# Side-chain changes in an antibody Fv against an archaeal RNA-binding protein

Target, an RNA-binding protein from Archaea: MVMPLNVLEKSVNKRIHLLLKDNRQLEGKLVGYDDYMNMVLEDTEETKDEQVRRIGTVVLRGNNVVAIVPR

Starting Fv, with heavy and light chains each numbered sequentially: VH: QVQLQQSGPRLVRPSQTLSLTCAISGDSVSNIDGYWNWIRQSPSRGLEWLGYTYYNDEWKNDYAVSVKSRITVNPDTSRNQFTLQLNSVTPEDTALYYCARRILLGPLDYWGQGTLVTVSS VL: QSALTQPASVSGSPGQSITISCTGTSSDIGRGNLVSWYQQHPDKAPKVLLYYVKKRASGVSSRFSGSKSGNTASLTISGLQAEDQADYHCSSYASSNAWVFGGGTKLTVL

All structures and binding outcomes described here were predicted computationally, and none was measured.

(1) The changes were light G32L and light Y93G. Predicted affinity for the target was roughly maintained. Light G32 had only grazed target V12 and V31, whereas the leucine packed against target Y33. Removing the light Y93 side chain eliminated its packing on target D34 and its hydrogen bonds to target D35, and light R31 also lost its contacts. New packing may have offset these losses. The starting design remained the baseline.

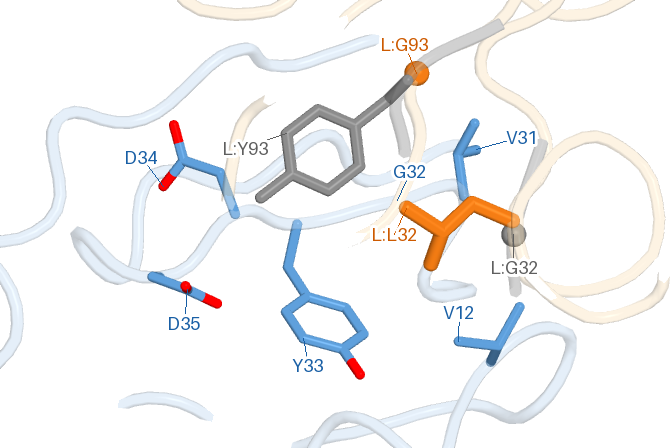
Light G32L and Y93G near target V12, V31, Y33, D34 and D35, with old side chains in gray, new ones in orange and target residues in blue. In every panel, a dashed line is a polar contact in that particular model; the description keeps to bonds found in a majority of the models.

(2) In terms of binding, the variant with heavy I32T and light N97R was predicted to be essentially unchanged. Heavy position 32 kept its hydrogen bond to target R61, which used the binder's backbone. At light position 97, arginine still lay against target D35 and Y36, trading a hydrogen bond to the backbone of the former for one to the latter. Neither change was kept.

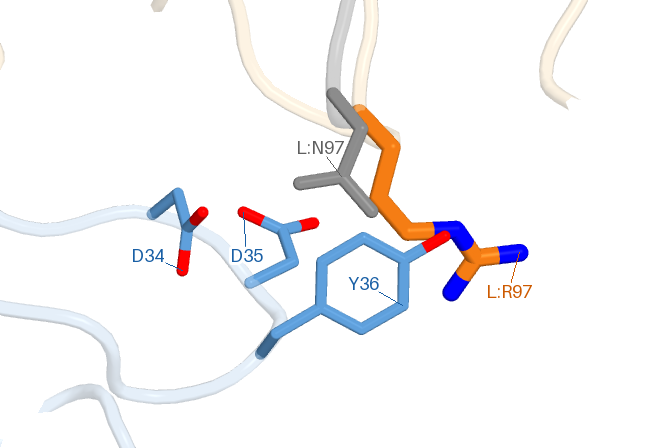
Light N97R beside target D34, D35 and Y36.

(3) The model suggested that light N33Q with light S96G left affinity lower than before. Glutamine retained the backbone-to-backbone bond with target V31 but lost the asparagine's other hydrogen bonds, to target N13 and the V31 backbone, perhaps because an extra methylene displaced the amide. Light position 96 also lost its backbone bond to target D35, so either change could have been responsible.

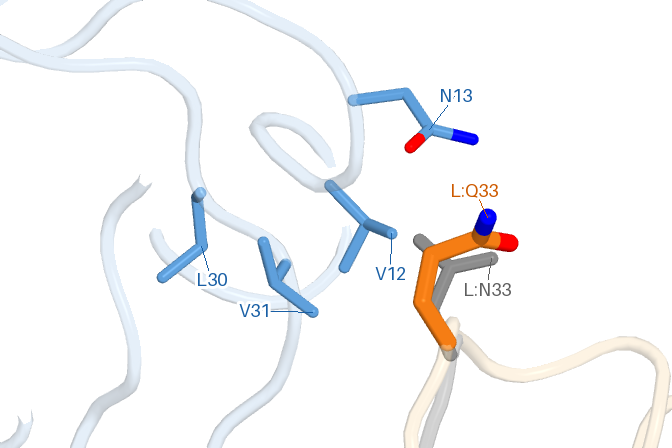
Light N33Q with target V12, N13, L30 and V31.

(4) In silico, the affinity of the variant with heavy N56I and light Y52V declined relative to the baseline. The light Y52 ring had spanned target V31 and V40, while the smaller valine reached only V40. Heavy position 56 went from brushing target R61 to packing on target Y36, but heavy D62 lost its hydrogen bond to that tyrosine and light R31 disengaged. Reduced cover of the two target valines plausibly contributed.

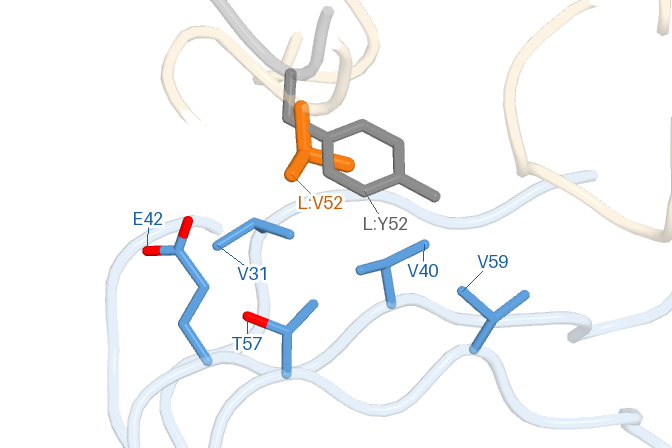
Light Y52V with target V31, V40, T57 and V59.

(5) Heavy D33E and light Y93F were introduced, and predicted affinity worsened. Although glutamate preserved the charge, it did not reproduce the salt bridge from heavy D33 to target R61. Phenylalanine still rested on target D34 but, lacking a hydroxyl, made no hydrogen bonds to target D35. Variant 1 had lost those same bonds without a net penalty, and the cause here could not be assigned to one contact.

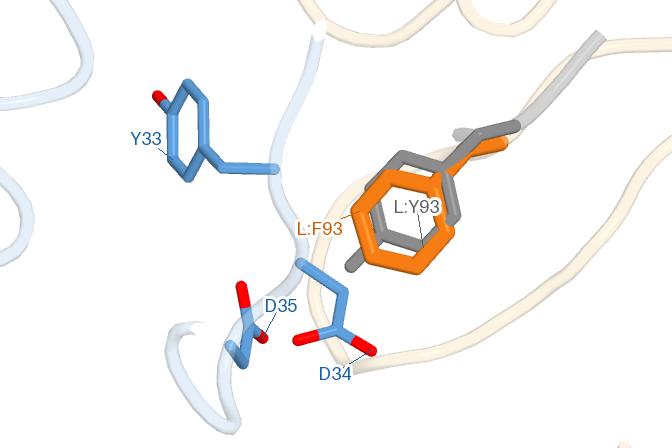
Light Y93F beside target Y33, D34 and D35.

(6) Binding of the variant with heavy L104Y and light R31Y was predicted to be severely impaired. Heavy L104 had packed against target V59 and R61, and light R31 had lain on target Y33 while forming a salt bridge with target D35. The variant could not be placed reliably on the target, so its contacts were unknown. A bulky, rigid ring may have fitted poorly at either site.

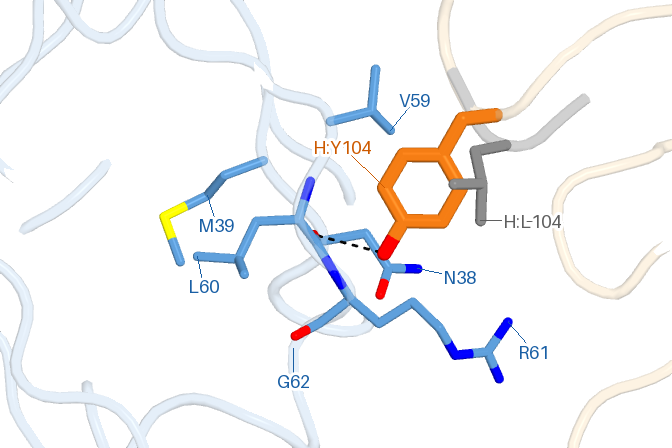
Heavy L104Y with target N38, V59 and R61.

(7) According to the model, light G32W with light N97V left affinity far lower than before. No dependable binding geometry emerged. Tryptophan may have been too large where glycine had skirted target V12 and V31, and valine lacked the polar side chain of light N97, which had hydrogen-bonded to the backbone of target D35. The two effects could not be separated.

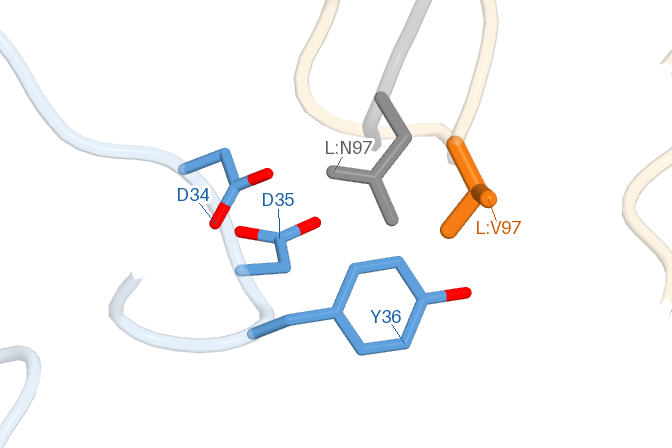
Light N97V with target D34, D35 and Y36.

(8) In silico, the affinity of the variant with heavy Y54V and heavy R102G improved over the baseline. Valine gave up the tyrosine's packing and hydrogen bond with target Y36, and heavy position 102 made no stable target contact before or after. New packing appeared between heavy N56 and target R61, heavy D62 and target Y36, and heavy L104 and target N38, while the heavy D33 salt bridge was lost. The contacts did not readily explain the gain, although removing two large side chains may have let the loops settle differently. This variant became the baseline.

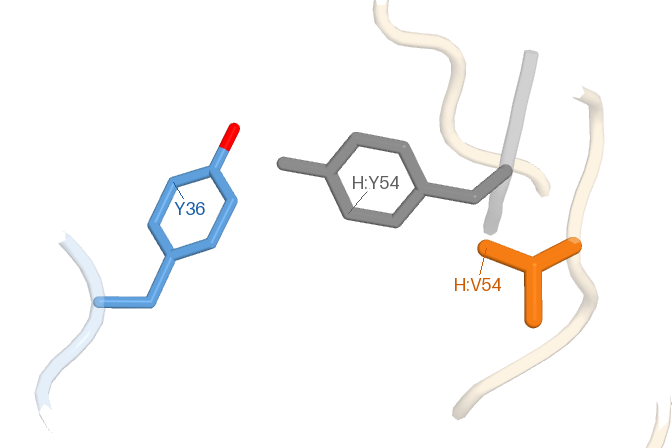
Heavy Y54V beside target Y36.

(9) The changes were heavy L105I and light S95D. Predicted affinity worsened. Isoleucine touched the same target residues as leucine (D34, N38, M39 and V40), while light position 95 lost its marginal contact with target D35. These small differences left the decline unexplained. A β-branched side chain may have fitted less snugly, or the added carboxylate may have been unfavorable near target D34 and D35.

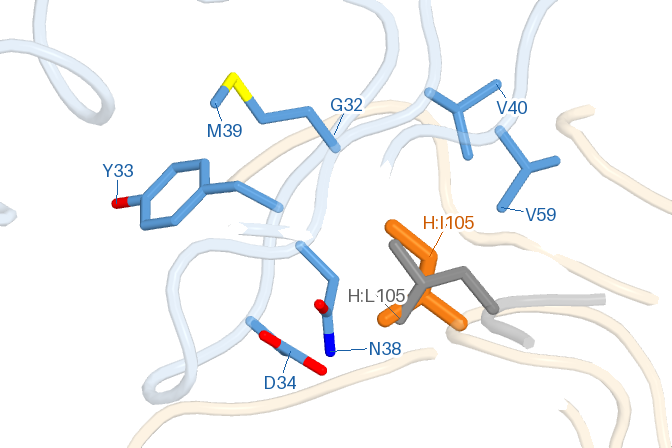
Heavy L105I among target D34, N38, M39 and V40.

(10) In terms of binding, the variant with heavy L105I and light R31Y was predicted to be greatly impaired. Isoleucine again kept the leucine's partners. Light position 31, however, lost its packing on target Y33 and its salt bridge with target D35, and only brushed target E9 and V12. Light Y93 and S96 each lost a hydrogen bond to target D35. The steeper fall than in variant 9 suggested a cost from the tyrosine, without isolating it.

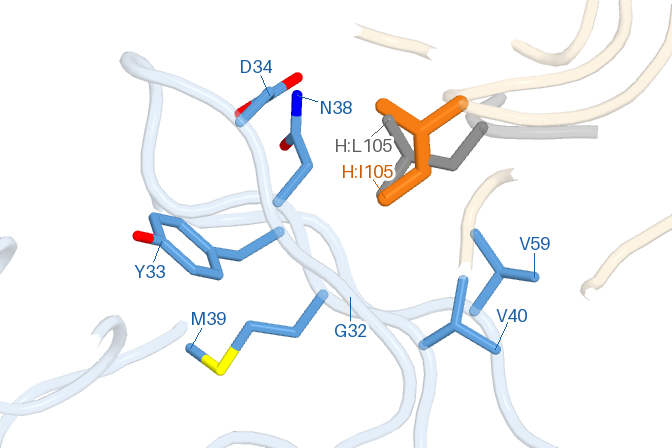
Heavy L105I with target Y33, D34, N38, M39 and V40.

(11) The model suggested that heavy I32Y with light K55D left affinity about where it was. Heavy position 32 lost its backbone bond to target R61, and light position 55 its slight contact with target T57. Salt bridges from heavy D33 to target R61 and from light K54 to target E42 may have compensated, although heavy K60 came close to the like-charged target R61. Variant 8 remained the baseline.

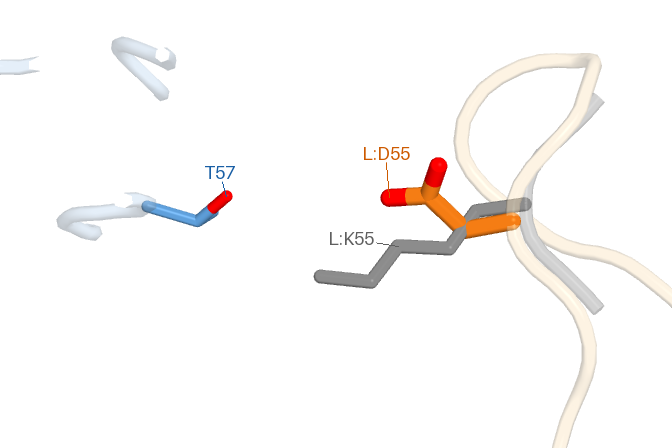
Light K55D beside target T57.

(12) In silico, the affinity of the variant with heavy L105N and light R31K declined sharply relative to the baseline. The complex could not be modelled with confidence. Asparagine put a polar amide where leucine had packed on a partly hydrophobic surface including target M39 and V40, a plausible source of the loss. Lysine kept the charge of light R31 but not its flat guanidinium group, which may also have mattered beside target Y33.

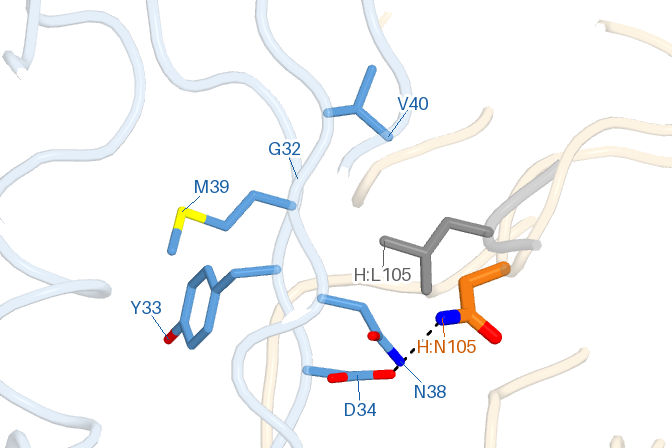
Heavy L105N with target D34, N38, M39 and V40.

(13) Light G32D and light S95G were introduced, and predicted affinity improved. Aspartate packed against target V12 and target G32, where glycine had made only glancing contact, and light position 95 no longer grazed target D35. Light R31 exchanged its salt bridge with target D35 for a hydrogen bond to the backbone of target Y33, and light Y93 lost its bond to the target D35 backbone. Filling the space near target V12 may have helped, but neither change was tested alone. Both were carried into the new baseline.

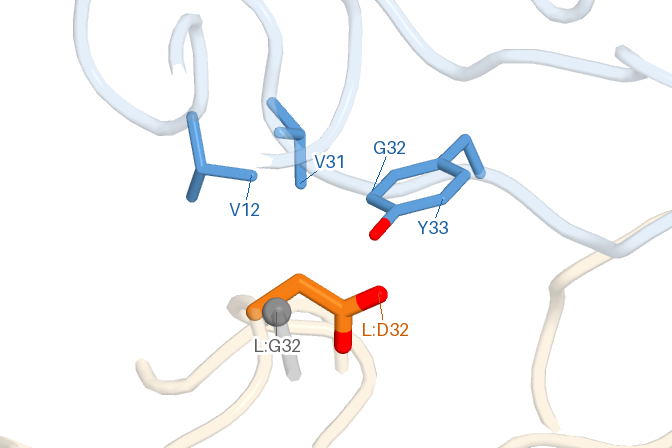
Light G32D with target V12, V31, G32 and Y33.

(14) Binding of the variant with light D32G and light N97R was predicted to be impaired. The reversion removed the packing on target V12 and G32 and returned light R31 from the target Y33 backbone to target D35. Arginine kept the asparagine's packing on target Y36 and added a hydrogen bond to it. Because light N97R had been tolerated in variant 2, loss of the aspartate seemed the likelier cause, though the backgrounds differed.

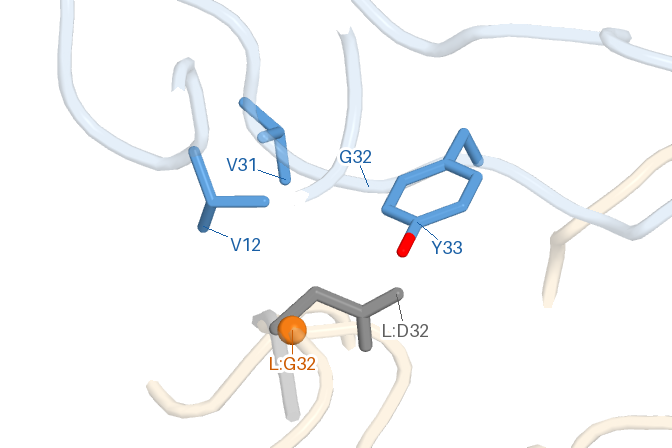
Light D32G with target V12, V31, G32 and Y33.

(15) The model indicated that heavy D33N with light L34R left affinity much lower than before. The neutral asparagine could not form the salt bridge and scarcely reached target R61. Arginine kept the leucine's contact with target G32 and bonded to the backbone of target Y33, but neighboring light N33 lost a hydrogen bond to the backbone of target V31. The missing ion pair, a large cation crowded into the interface, or both may have been responsible.

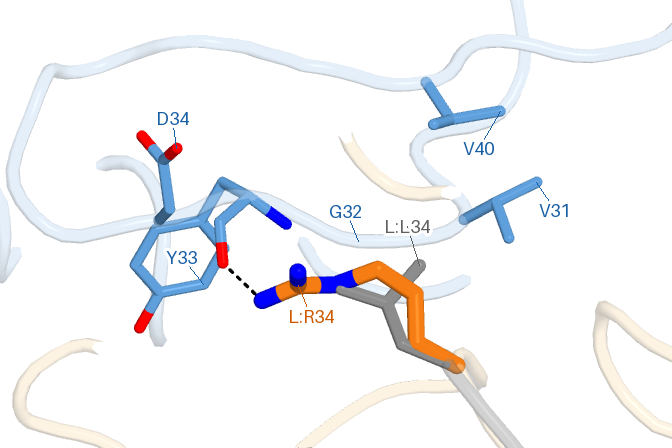
Light L34R with target V31, G32, Y33 and D34.

(16) In silico, the affinity of the variant with heavy N56R and heavy I103L was on par with the baseline. Arginine placed a positive charge near target R61, which asparagine had only brushed, and heavy position 103 made no lasting contact in either form. Packing of heavy L104 on target R61 and of light N97 on target Y36 was lost. The contacts did not reveal why this cost so little, and the baseline was retained.

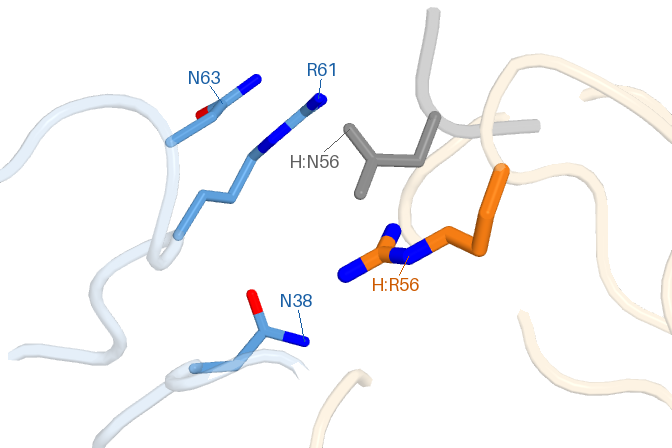
Heavy N56R with target N38, R61 and N63.

(17) The changes were light R31Y and light N97R. Predicted affinity worsened. Tyrosine still packed on target Y33 but lacked the arginine's hydrogen bond to its backbone, while light position 97 extended its packing from target Y36 to target D35 as well. All three variants containing light R31Y had declined, each with a different partner change, which implicated the tyrosine.

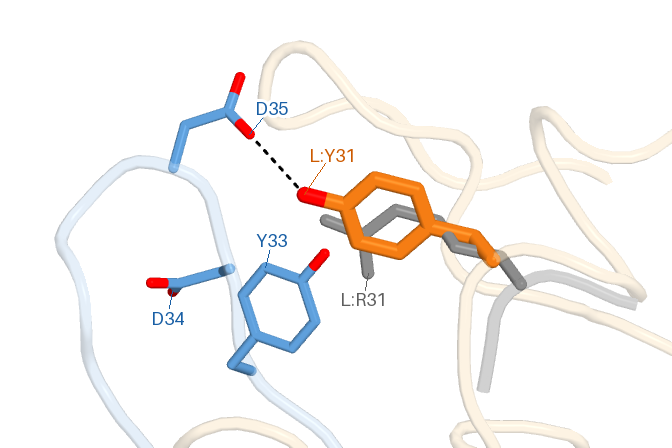
Light R31Y beside target Y33, D34 and D35.

The best design was variant 13, which carried heavy Y54V, heavy R102G, light G32D and light S95G. It was predicted to bind far better than the starting Fv, and its interface was modelled with confidence.

Final sequence: VH: QVQLQQSGPRLVRPSQTLSLTCAISGDSVSNIDGYWNWIRQSPSRGLEWLGYTVYNDEWKNDYAVSVKSRITVNPDTSRNQFTLQLNSVTPEDTALYYCARGILLGPLDYWGQGTLVTVSS VL: QSALTQPASVSGSPGQSITISCTGTSSDIGRDNLVSWYQQHPDKAPKVLLYYVKKRASGVSSRFSGSKSGNTASLTISGLQAEDQADYHCSSYAGSNAWVFGGGTKLTVL

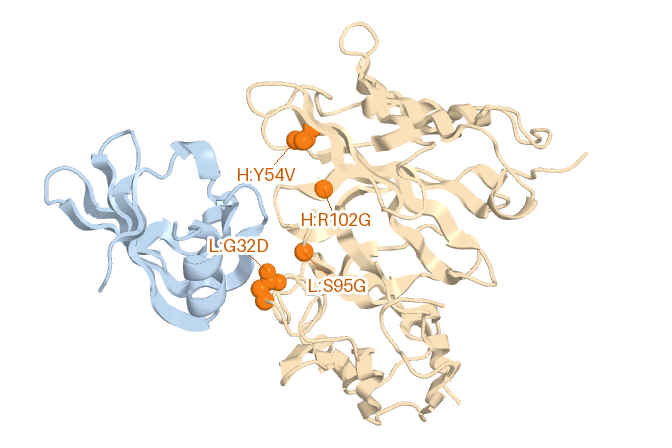
The final complex, with the target in pale blue, the binder in pale orange and side chains that differ from the start as orange spheres.

Overall, the predictions favored a light-chain CDR1 lying closely along target V31 to Y33. This comprised arginine at light 31, packing on target Y33 and bonding to its backbone; aspartate at light 32, against target V12 and G32; asparagine at light 33, bonding to target N13 and the V31 backbone; and leucine at light 34, on target G32. They also favored hydrophobic cover of target V31, M39, V40 and V59, supplied by leucines at heavy 104 and 105 and the ring of light Y52. Aspartate appeared preferable at heavy 33, opposite target R61, although its salt bridge was absent from one improved variant. Small residues at heavy 54 and 102 were favored as a pair, whereas several hydrogen bonds to target D35 and Y36 were dispensable.

The predictions most consistently disfavored tyrosine at light 31 and replacement of heavy L105 by isoleucine or asparagine. Tyrosine at heavy 104, tryptophan at light 32 and arginine at light 34 each accompanied a large predicted loss, and even the conservative light N33Q and heavy D33E accompanied declines. Because every variant combined two changes, these preferences at single positions remained inferences.